# Side-chain substitutions in a minibinder against a DUF1904 protein

The target is a DUF1904 domain-containing protein from Gammaproteobacteria, with the sequence: MPHIRVRGLPLDELESIADILIESLSEITDTPNSHFTLEYQAVTYLVAGGASPSYPFFEILWFDRGDQVKAKVALFIEDLVRSLVDSGQDIAVLFHDLNGNDYYENGEHF

The starting design is a three-helix minibinder of 70 residues: NAELSRERFERQSAHFIELVKRYPDVFAKFQGLSEAQLVEVFRQYVERQFRRARESGLSEEARAEARRQQ

Modelled complex:
Amino acid sequence: MPHIRVRGLPLDELESIADILIESLSEITDTPNSHFTLEYQAVTYLVAGGASPSYPFFEILWFDRGDQVKAKVALFIEDLVRSLVDSGQDIAVLFHDLNGNDYYENGEHF
Amino acid sequence: NAELSRERFERQSAHFIELVKRYPDVFAKFQGLSEAQLVEVFRQYVERQFRRARESGLSEEARAEARRQQ
Repeated sequence: MPHIRVRGLPLDELESIADILIESLSEITDTPNSHFTLEYQAVTYLVAGGASPSYPFFEILWFDRGDQVKAKVALFIEDLVRSLVDSGQDIAVLFHDLNGNDYYENGEHF
Repeated sequence: NAELSRERFERQSAHFIELVKRYPDVFAKFQGLSEAQLVEVFRQYVERQFRRARESGLSEEARAEARRQQ
């Protein structure tokens, strides 16, 4: 079940692409739409001597589907999000491959 | 309120059309639609999200806090 966490992207920008993001990743990963969660994280970046500009940072918590699927997801997110940000701004996509023994839902693990 | 400006909407819908062309396997159900039809598809995506947020009762305080980072 993919859980998607997003920070460094304005809430209204994420809302405008939310359905496109989930429906496209559902197709790429061969996973039903209803298995996805998408969350917005309001964060403040802290740096010495001042705040650094935030940048879109996507975290995908999932059960691994192999490197080809990871690459397609990461490149699709890059293409989808690049139009919402400055051409020189970083866009990050990070995968967390879950172990089913570490994922409890309703008191039971996968 | 999460409505898009006219200029922003036009830019983003044009980008959606380019994505549909670039990823024909991801957007198989949209192949063959005209650009005007694809703009309408994009509009429906945007309106659906705003409708869901309004119907779910998301607090204005939470949305206002998130907007401070923009």

The site on the target combines acidic residues, including D12, E13, E15, D19, E23 and D79, with hydrophobic ones such as I20, I28, F76, L80 and L84. Most lie in helices.

All structures and outcomes here come from prediction, and no affinity has been measured. Each mutant is made from, and compared with, the best design so far, called the working design. Numbered positions always refer to the binder.

## 1. Positions 23 and 69

The first mutant changes Y to M at position 23 and Q to L at position 69. The loop tyrosine lies against target F76 and D79 and hydrogen-bonds to the latter, while the glutamine, in helix 3, touches target A42. The mutant comes out far behind in the prediction. It cannot be placed reliably on the target, so its contacts are unknown. Losing the aromatic ring and its hydrogen bond is a plausible cause, but either substitution could be responsible.

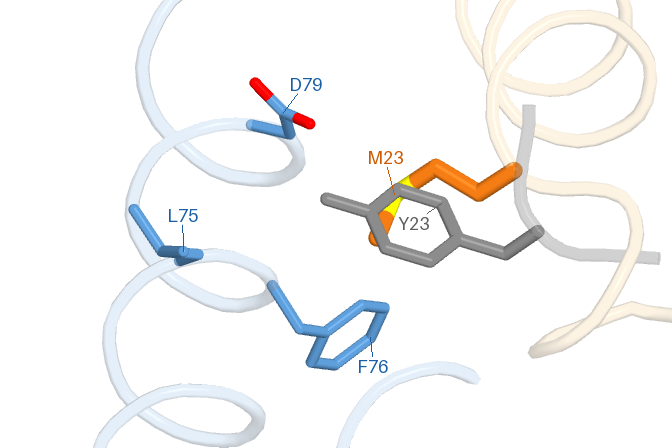
Y to M at position 23 near target L75, F76 and D79, with the old side chain gray, the new one orange and target residues blue. Dashes in these pictures mark polar contacts in a single prediction; the discussion ignores those that don't recur across predictions.

## 2. Positions 8 and 12

Helix 1 receives R to S at position 8 and Q to R at position 12. Binder R8 forms salt bridges with target D12 and E13; the glutamine hydrogen-bonds to target E13 and touches L84. Predicted binding is improved, and both substitutions enter the working design. The serine makes no lasting contact, but the new arginine pairs with target E13, rests on L84 and hydrogen-bonds to its backbone. Its charge and reach probably suit this spot, although its effect is not isolated.

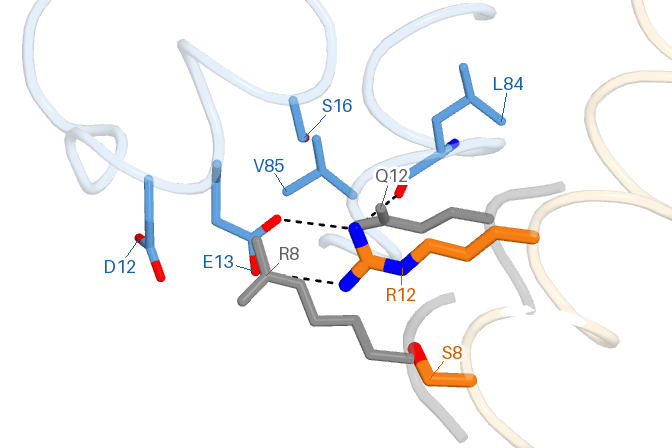
Q to R at position 12 and R to S at position 8, with target D12, E13, S16 and L84.

## 3. Positions 23 and 45

Y to K at position 23 accompanies Y to W at position 45. The first tyrosine contacts target F76 and D79; the second, in helix 2, covers target D19, I20 and E23 and hydrogen-bonds to E23. The modelled interface deteriorates severely. No dependable binding arrangement emerges, leaving open whether the missing loop ring or the bulkier tryptophan is at fault.

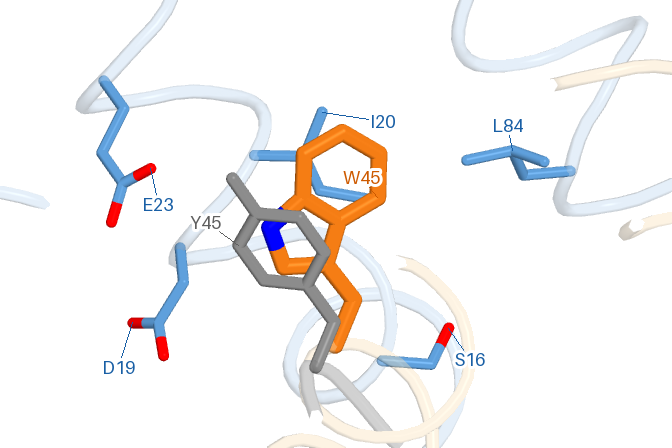
Y to W at position 45, overlaid on the earlier design's pose, with target D19, I20 and E23.

## 4. Positions 15 and 29

This mutant carries H to P at position 15 and K to P at position 29. The histidine, in helix 1, touches target S83 and hydrogen-bonds to its backbone, while the loop lysine pairs with target E23. Predicted affinity decreases. Binder P15 still touches target S83, but both polar interactions disappear. Proline can supply neither and may also distort the helix.

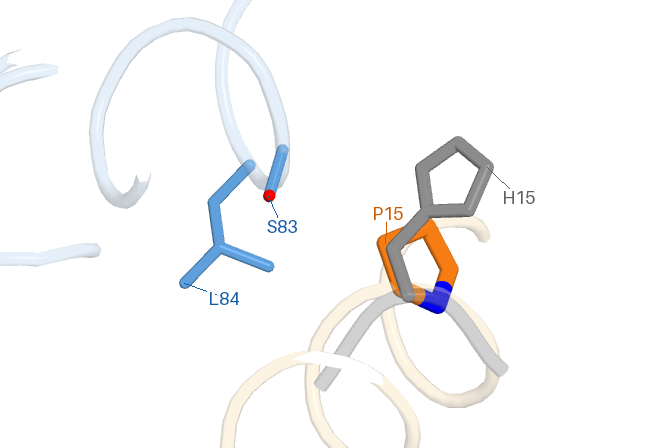
H to P at position 15 beside target S83 and L84.

## 5. Position 29

K to P at position 29 now appears alone, replacing the lysine that forms a salt bridge with target E23. Predicted binding is reduced. The proline has no stable partner, suggesting a cost from the lost charge pair or a stiffened loop. This substitution is therefore unfavorable even without the proline at position 15.

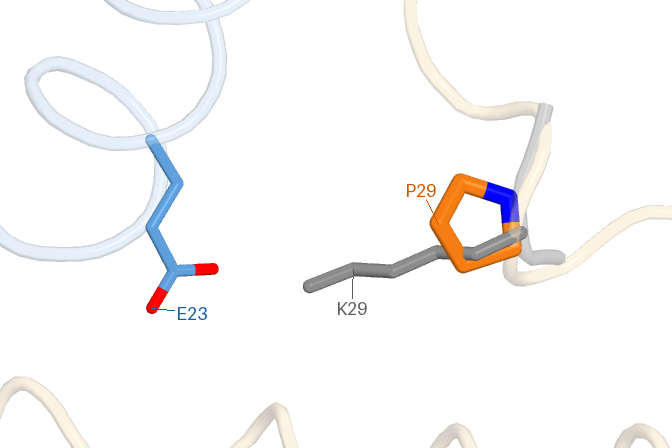
K to P at position 29 beside target E23.

## 6. Positions 12 and 42

R to H at position 12 is paired with F to S at position 42. The arginine engages target E13 and L84, and the phenylalanine, in helix 2, also lies against L84. The pair falls behind in the prediction. The histidine only grazes target S16, and the serine makes no persistent contact. Shorter and mostly neutral, histidine probably replaces arginine poorly, though the serine may contribute.

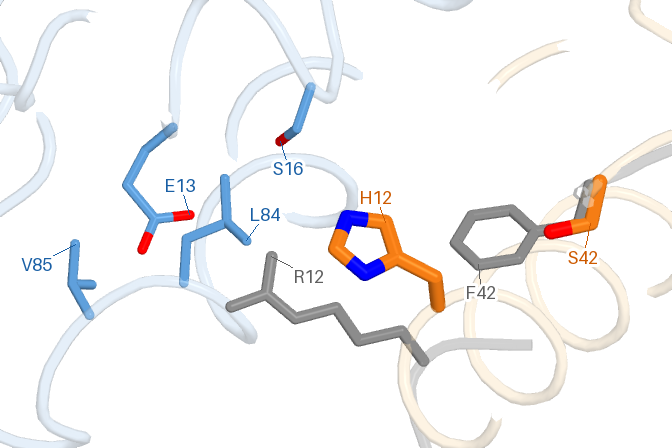
R to H at position 12 and F to S at position 42, with target E13, S16 and L84.

## 7. Position 49

In helix 2, Q to G at position 49 removes a side chain that lies against target E15 and S16 and hydrogen-bonds to the backbone of D12. Predicted affinity increases greatly, and the glycine joins the working design. It only brushes target E15, A18 and D19, but the neighboring binder F50 now reaches target D12, and binder R12 gains a hydrogen bond to target S16. Although some other contacts are lost, removing bulk may let the helices fit together more closely.

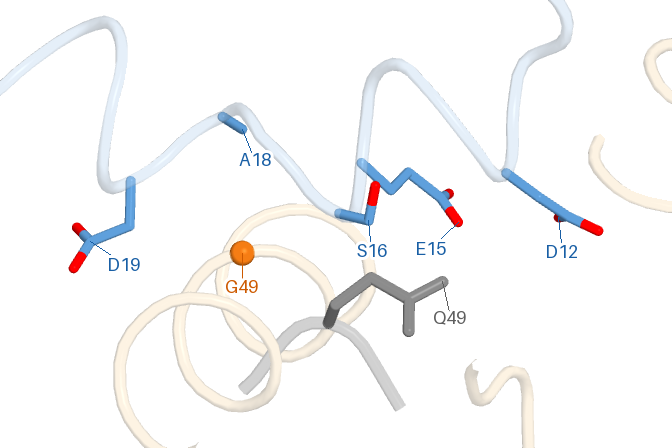
Q to G at position 49 among target D12, E15, S16, A18 and D19.

## 8. Position 50

F to R at position 50 replaces a helix 2 ring that rests across target D12, E15 and S16. The modelled interface deteriorates. Despite the nearby acids, arginine finds no steady partner, and binder A66 loses contact with target L11 and Y40. A broad, flat side chain seems more useful here than a complementary charge.

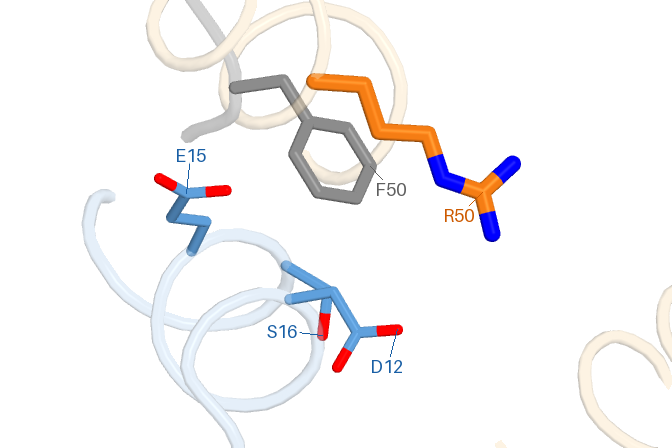
F to R at position 50 near target D12, E15 and S16.

## 9. Position 27

The loop substitution F to K at position 27 replaces a ring in contact with target F76. This mutant comes out behind in the prediction. The lysine does not settle on the target, and binder Y45 loses its hydrogen bond to target E23. A flexible, charged chain is probably a poor match for the target's aromatic surface.

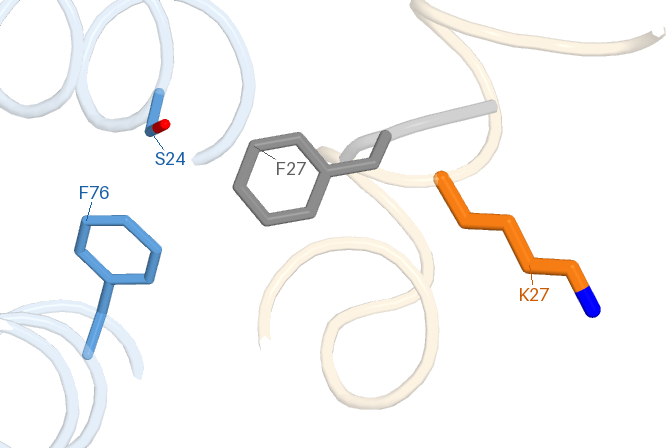
F to K at position 27 near target S24 and F76.

## 10. Positions 22 and 23

Where helix 1 meets the loop, R to G at position 22 accompanies Y to A at position 23. The arginine forms a salt bridge with target D79, and the tyrosine contacts both that residue and target F76. Predicted binding is sharply reduced. The complex is too uncertain to interpret, but removing two partners of target D79 at once plausibly eliminates an anchor.

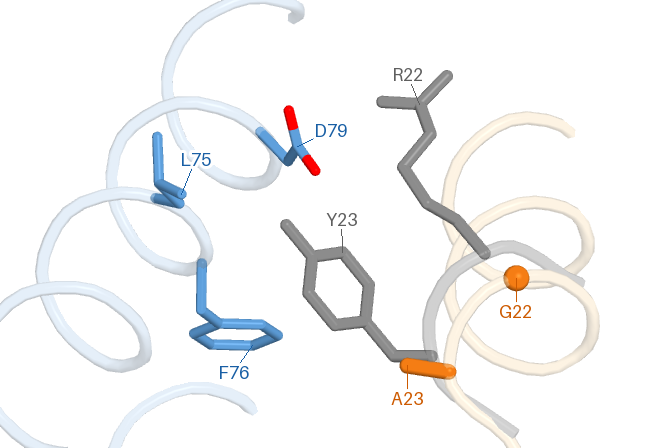
R to G at position 22 and Y to A at position 23, with target L75, F76 and D79.

## 11. Positions 15 and 26

Here H to Y at position 15 is combined with V to D at position 26. The histidine touches target S83 and hydrogen-bonds to the backbone of D79; the loop valine sits against target S24 and I28. Predicted affinity decreases steeply, and no trustworthy placement is found. Aspartate may be unwelcome against a partly hydrophobic patch on an acidic target, or tyrosine may be too large.

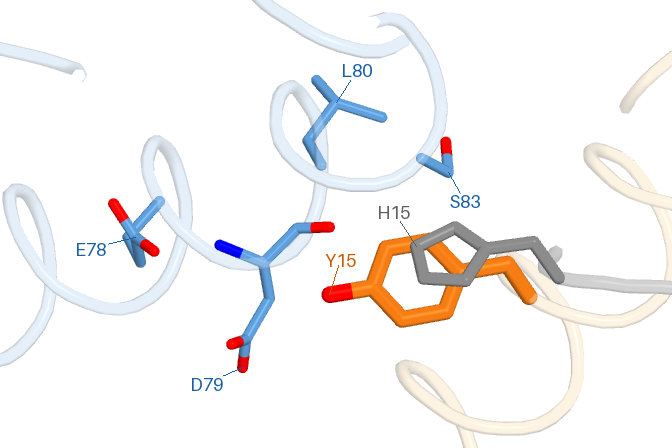
H to Y at position 15 near target E78, D79, L80 and S83.

## 12. Positions 46 and 70

The substitutions are V to H at position 46 and Q to W at position 70. The valine, in helix 2, skims target S16, while the terminal glutamine touches target P10 and hydrogen-bonds to Y40. The modelled interface deteriorates greatly. Histidine still only skims target S16, tryptophan makes no lasting contact, and binder F50 loses its packing against target D12, E15 and S16. Extra bulk one turn from that ring might dislodge it, though the terminal change could also matter.

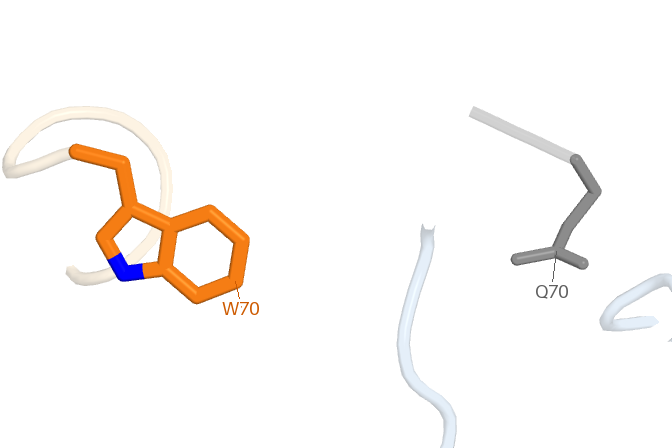
Q to W at position 70, with the old binder overlaid on the new pose and no target residue near enough to draw.

## 13. Position 50

F to I at position 50 puts a branched aliphatic group in place of the ring covering target D12, E15 and S16. Predicted binding is reduced. Like arginine before it, isoleucine fails to maintain these contacts. Hydrophobicity alone thus appears insufficient, and the ring's reach and shape probably matter.

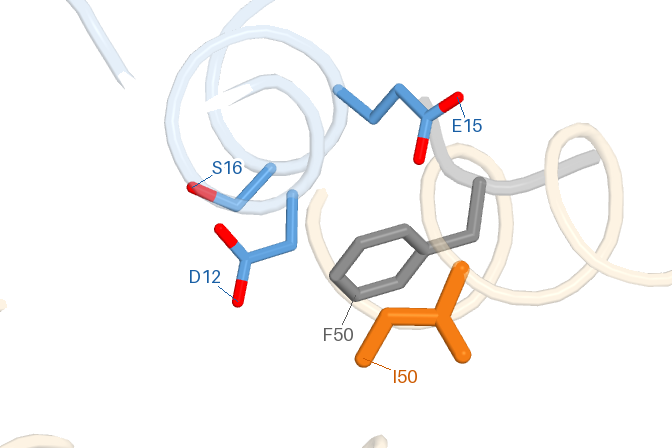
F to I at position 50 near target D12, E15 and S16.

## 14. Position 42

F to Y at position 42 adds a hydroxyl to a ring that, in the working design, touches target I20. Predicted affinity decreases. Tyrosine keeps that contact, while binder R12 loses its hydrogen bond to target S16. The hydroxyl may be awkward to accommodate, but the contacts offer no clear explanation.

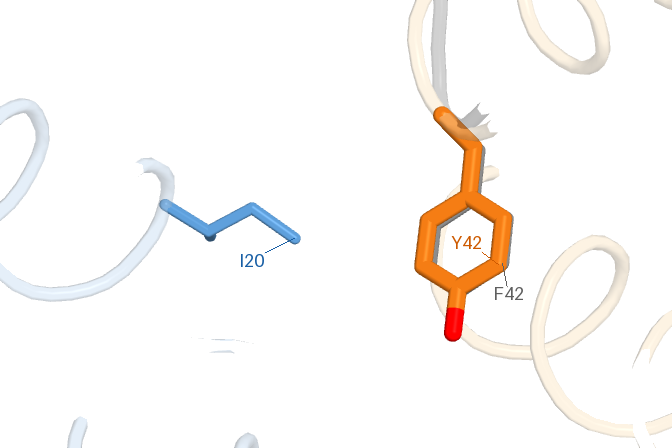
F to Y at position 42 beside target I20.

## 15. Position 42

F to R at position 42 exchanges the same ring on target I20 for a charged chain. Predicted binding is essentially unchanged, and the working design retains phenylalanine. Arginine has no steady contact, but binder F16 and F27 now touch target I20, perhaps compensating. The hydrogen bond from binder R12 to target S16 disappears here too, so its loss alone is unlikely to explain the tyrosine result.

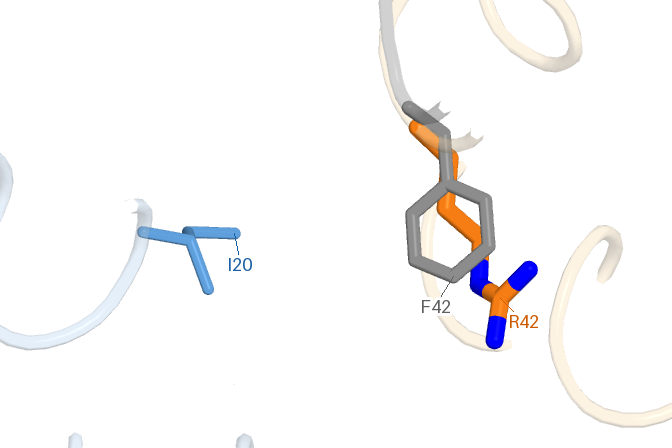
F to R at position 42 beside target I20.

## 16. Positions 23 and 45

Y to H at position 23 comes with Y to R at position 45. The first tyrosine contacts target F76 and D79, and the second target D19, I20 and E23. The modelled interface improves, and both substitutions are carried forward. Histidine preserves the packing and the hydrogen bond to target D79. Arginine stays against target I20 while forming a salt bridge with D19, and binder F16, L19 and V46 gain packing contacts. Arginine's aliphatic stem and charged tip plausibly suit this mixed surface, though neither substitution is tested alone.

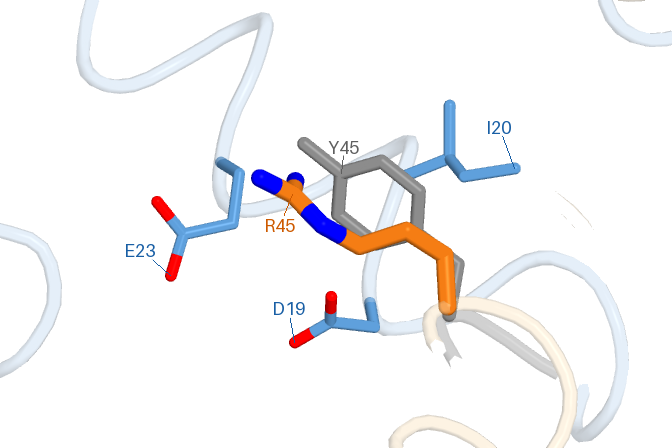
Y to R at position 45 near target D19, I20 and E23.

## 17. Position 12

R to I at position 12 replaces an arginine that now hydrogen-bonds to target S16 and rests on L84. In the prediction, the mutant comes out behind. Isoleucine retains the contact with target L84 but offers neither a side-chain hydrogen bond nor a positive charge, which probably matters beside this acidic helix.

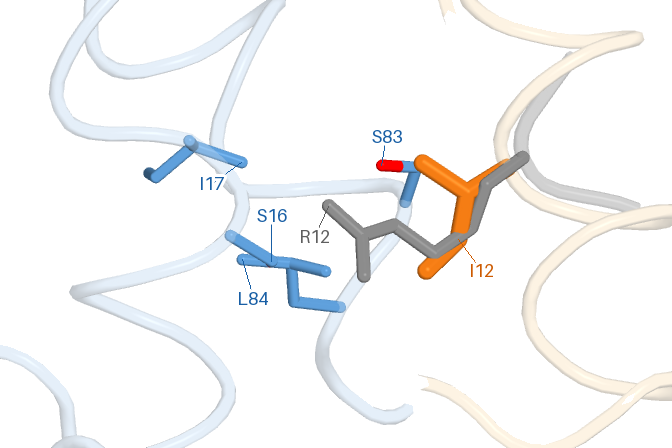
R to I at position 12 near target S16, I17, S83 and L84.

## 18. Positions 46 and 49

Helix 2 receives V to H at position 46 and G to N at position 49. The valine sits against target S16, and the glycine lightly touches target E15, A18 and D19. Predicted affinity decreases markedly, with no reliable model of the complex. Both replacements are larger, so crowding between the helices is a reasonable inference, consistent with the earlier mutants at these positions.

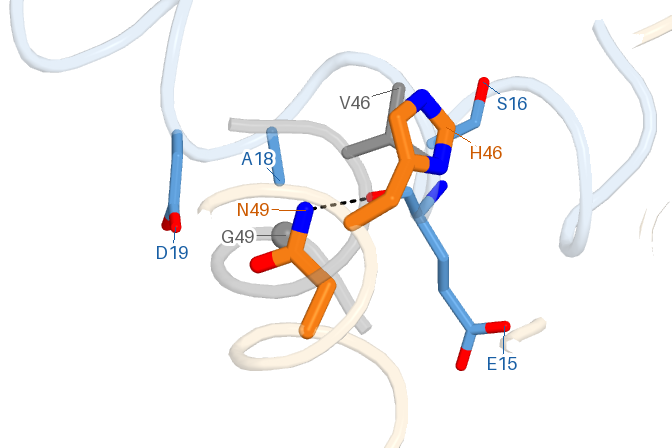
V to H at position 46 and G to N at position 49, with target E15, S16, A18 and D19.

## The final design and the target's preferences

The best design overall is mutant 16, which comes out far ahead of the start in the prediction. It carries S8, R12, H23, R45 and G49, giving the sequence: NAELSRESFERRSAHFIELVKRHPDVFAKFQGLSEAQLVEVFRQRVERGFRRARESGLSEEARAEARRQQ

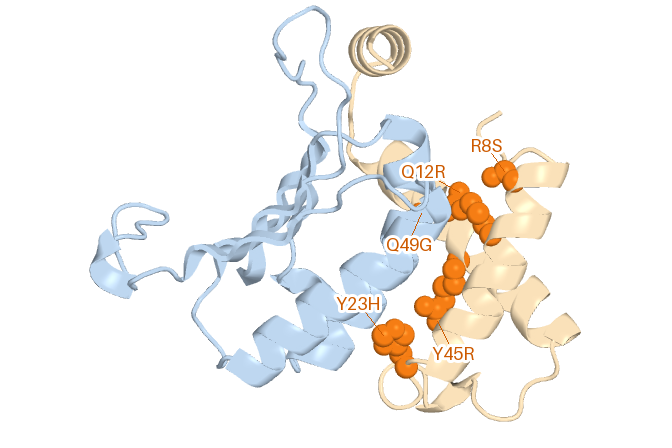
The final complex, with the target pale blue, the binder pale orange and side chains that differ from the start as orange spheres.

Along the target's acidic helix, the predictions favor glycine at position 49 and phenylalanine at position 50, lying against target E15 and S16, with a compact valine retained at position 46. They favor arginine where its stem can pack while its tip finds a polar partner: position 12, between target L84 and S16, and probably position 45, between target I20 and D19. Binder R22, D25, R52 and R63 supply further modelled salt bridges.

Around target F76 and D79, the favored designs have a hydrogen-bonding ring at position 23 and phenylalanine at position 27. Binder H15 adds a hydrogen bond to the target backbone, and binder F16, L19 and V26 provide hydrophobic packing. Position 42 is less clear-cut, accepting phenylalanine or arginine more readily than tyrosine.

The predictions disfavor proline at position 29, isoleucine at position 12 and loss of the rings at positions 27 and 50, even in exchange for a positive charge. Evidence from paired substitutions also argues against removing the ring at position 23 or adding bulk at positions 46 and 49. Acidic as this target is, the predictions favor positive charge where it accompanies close packing.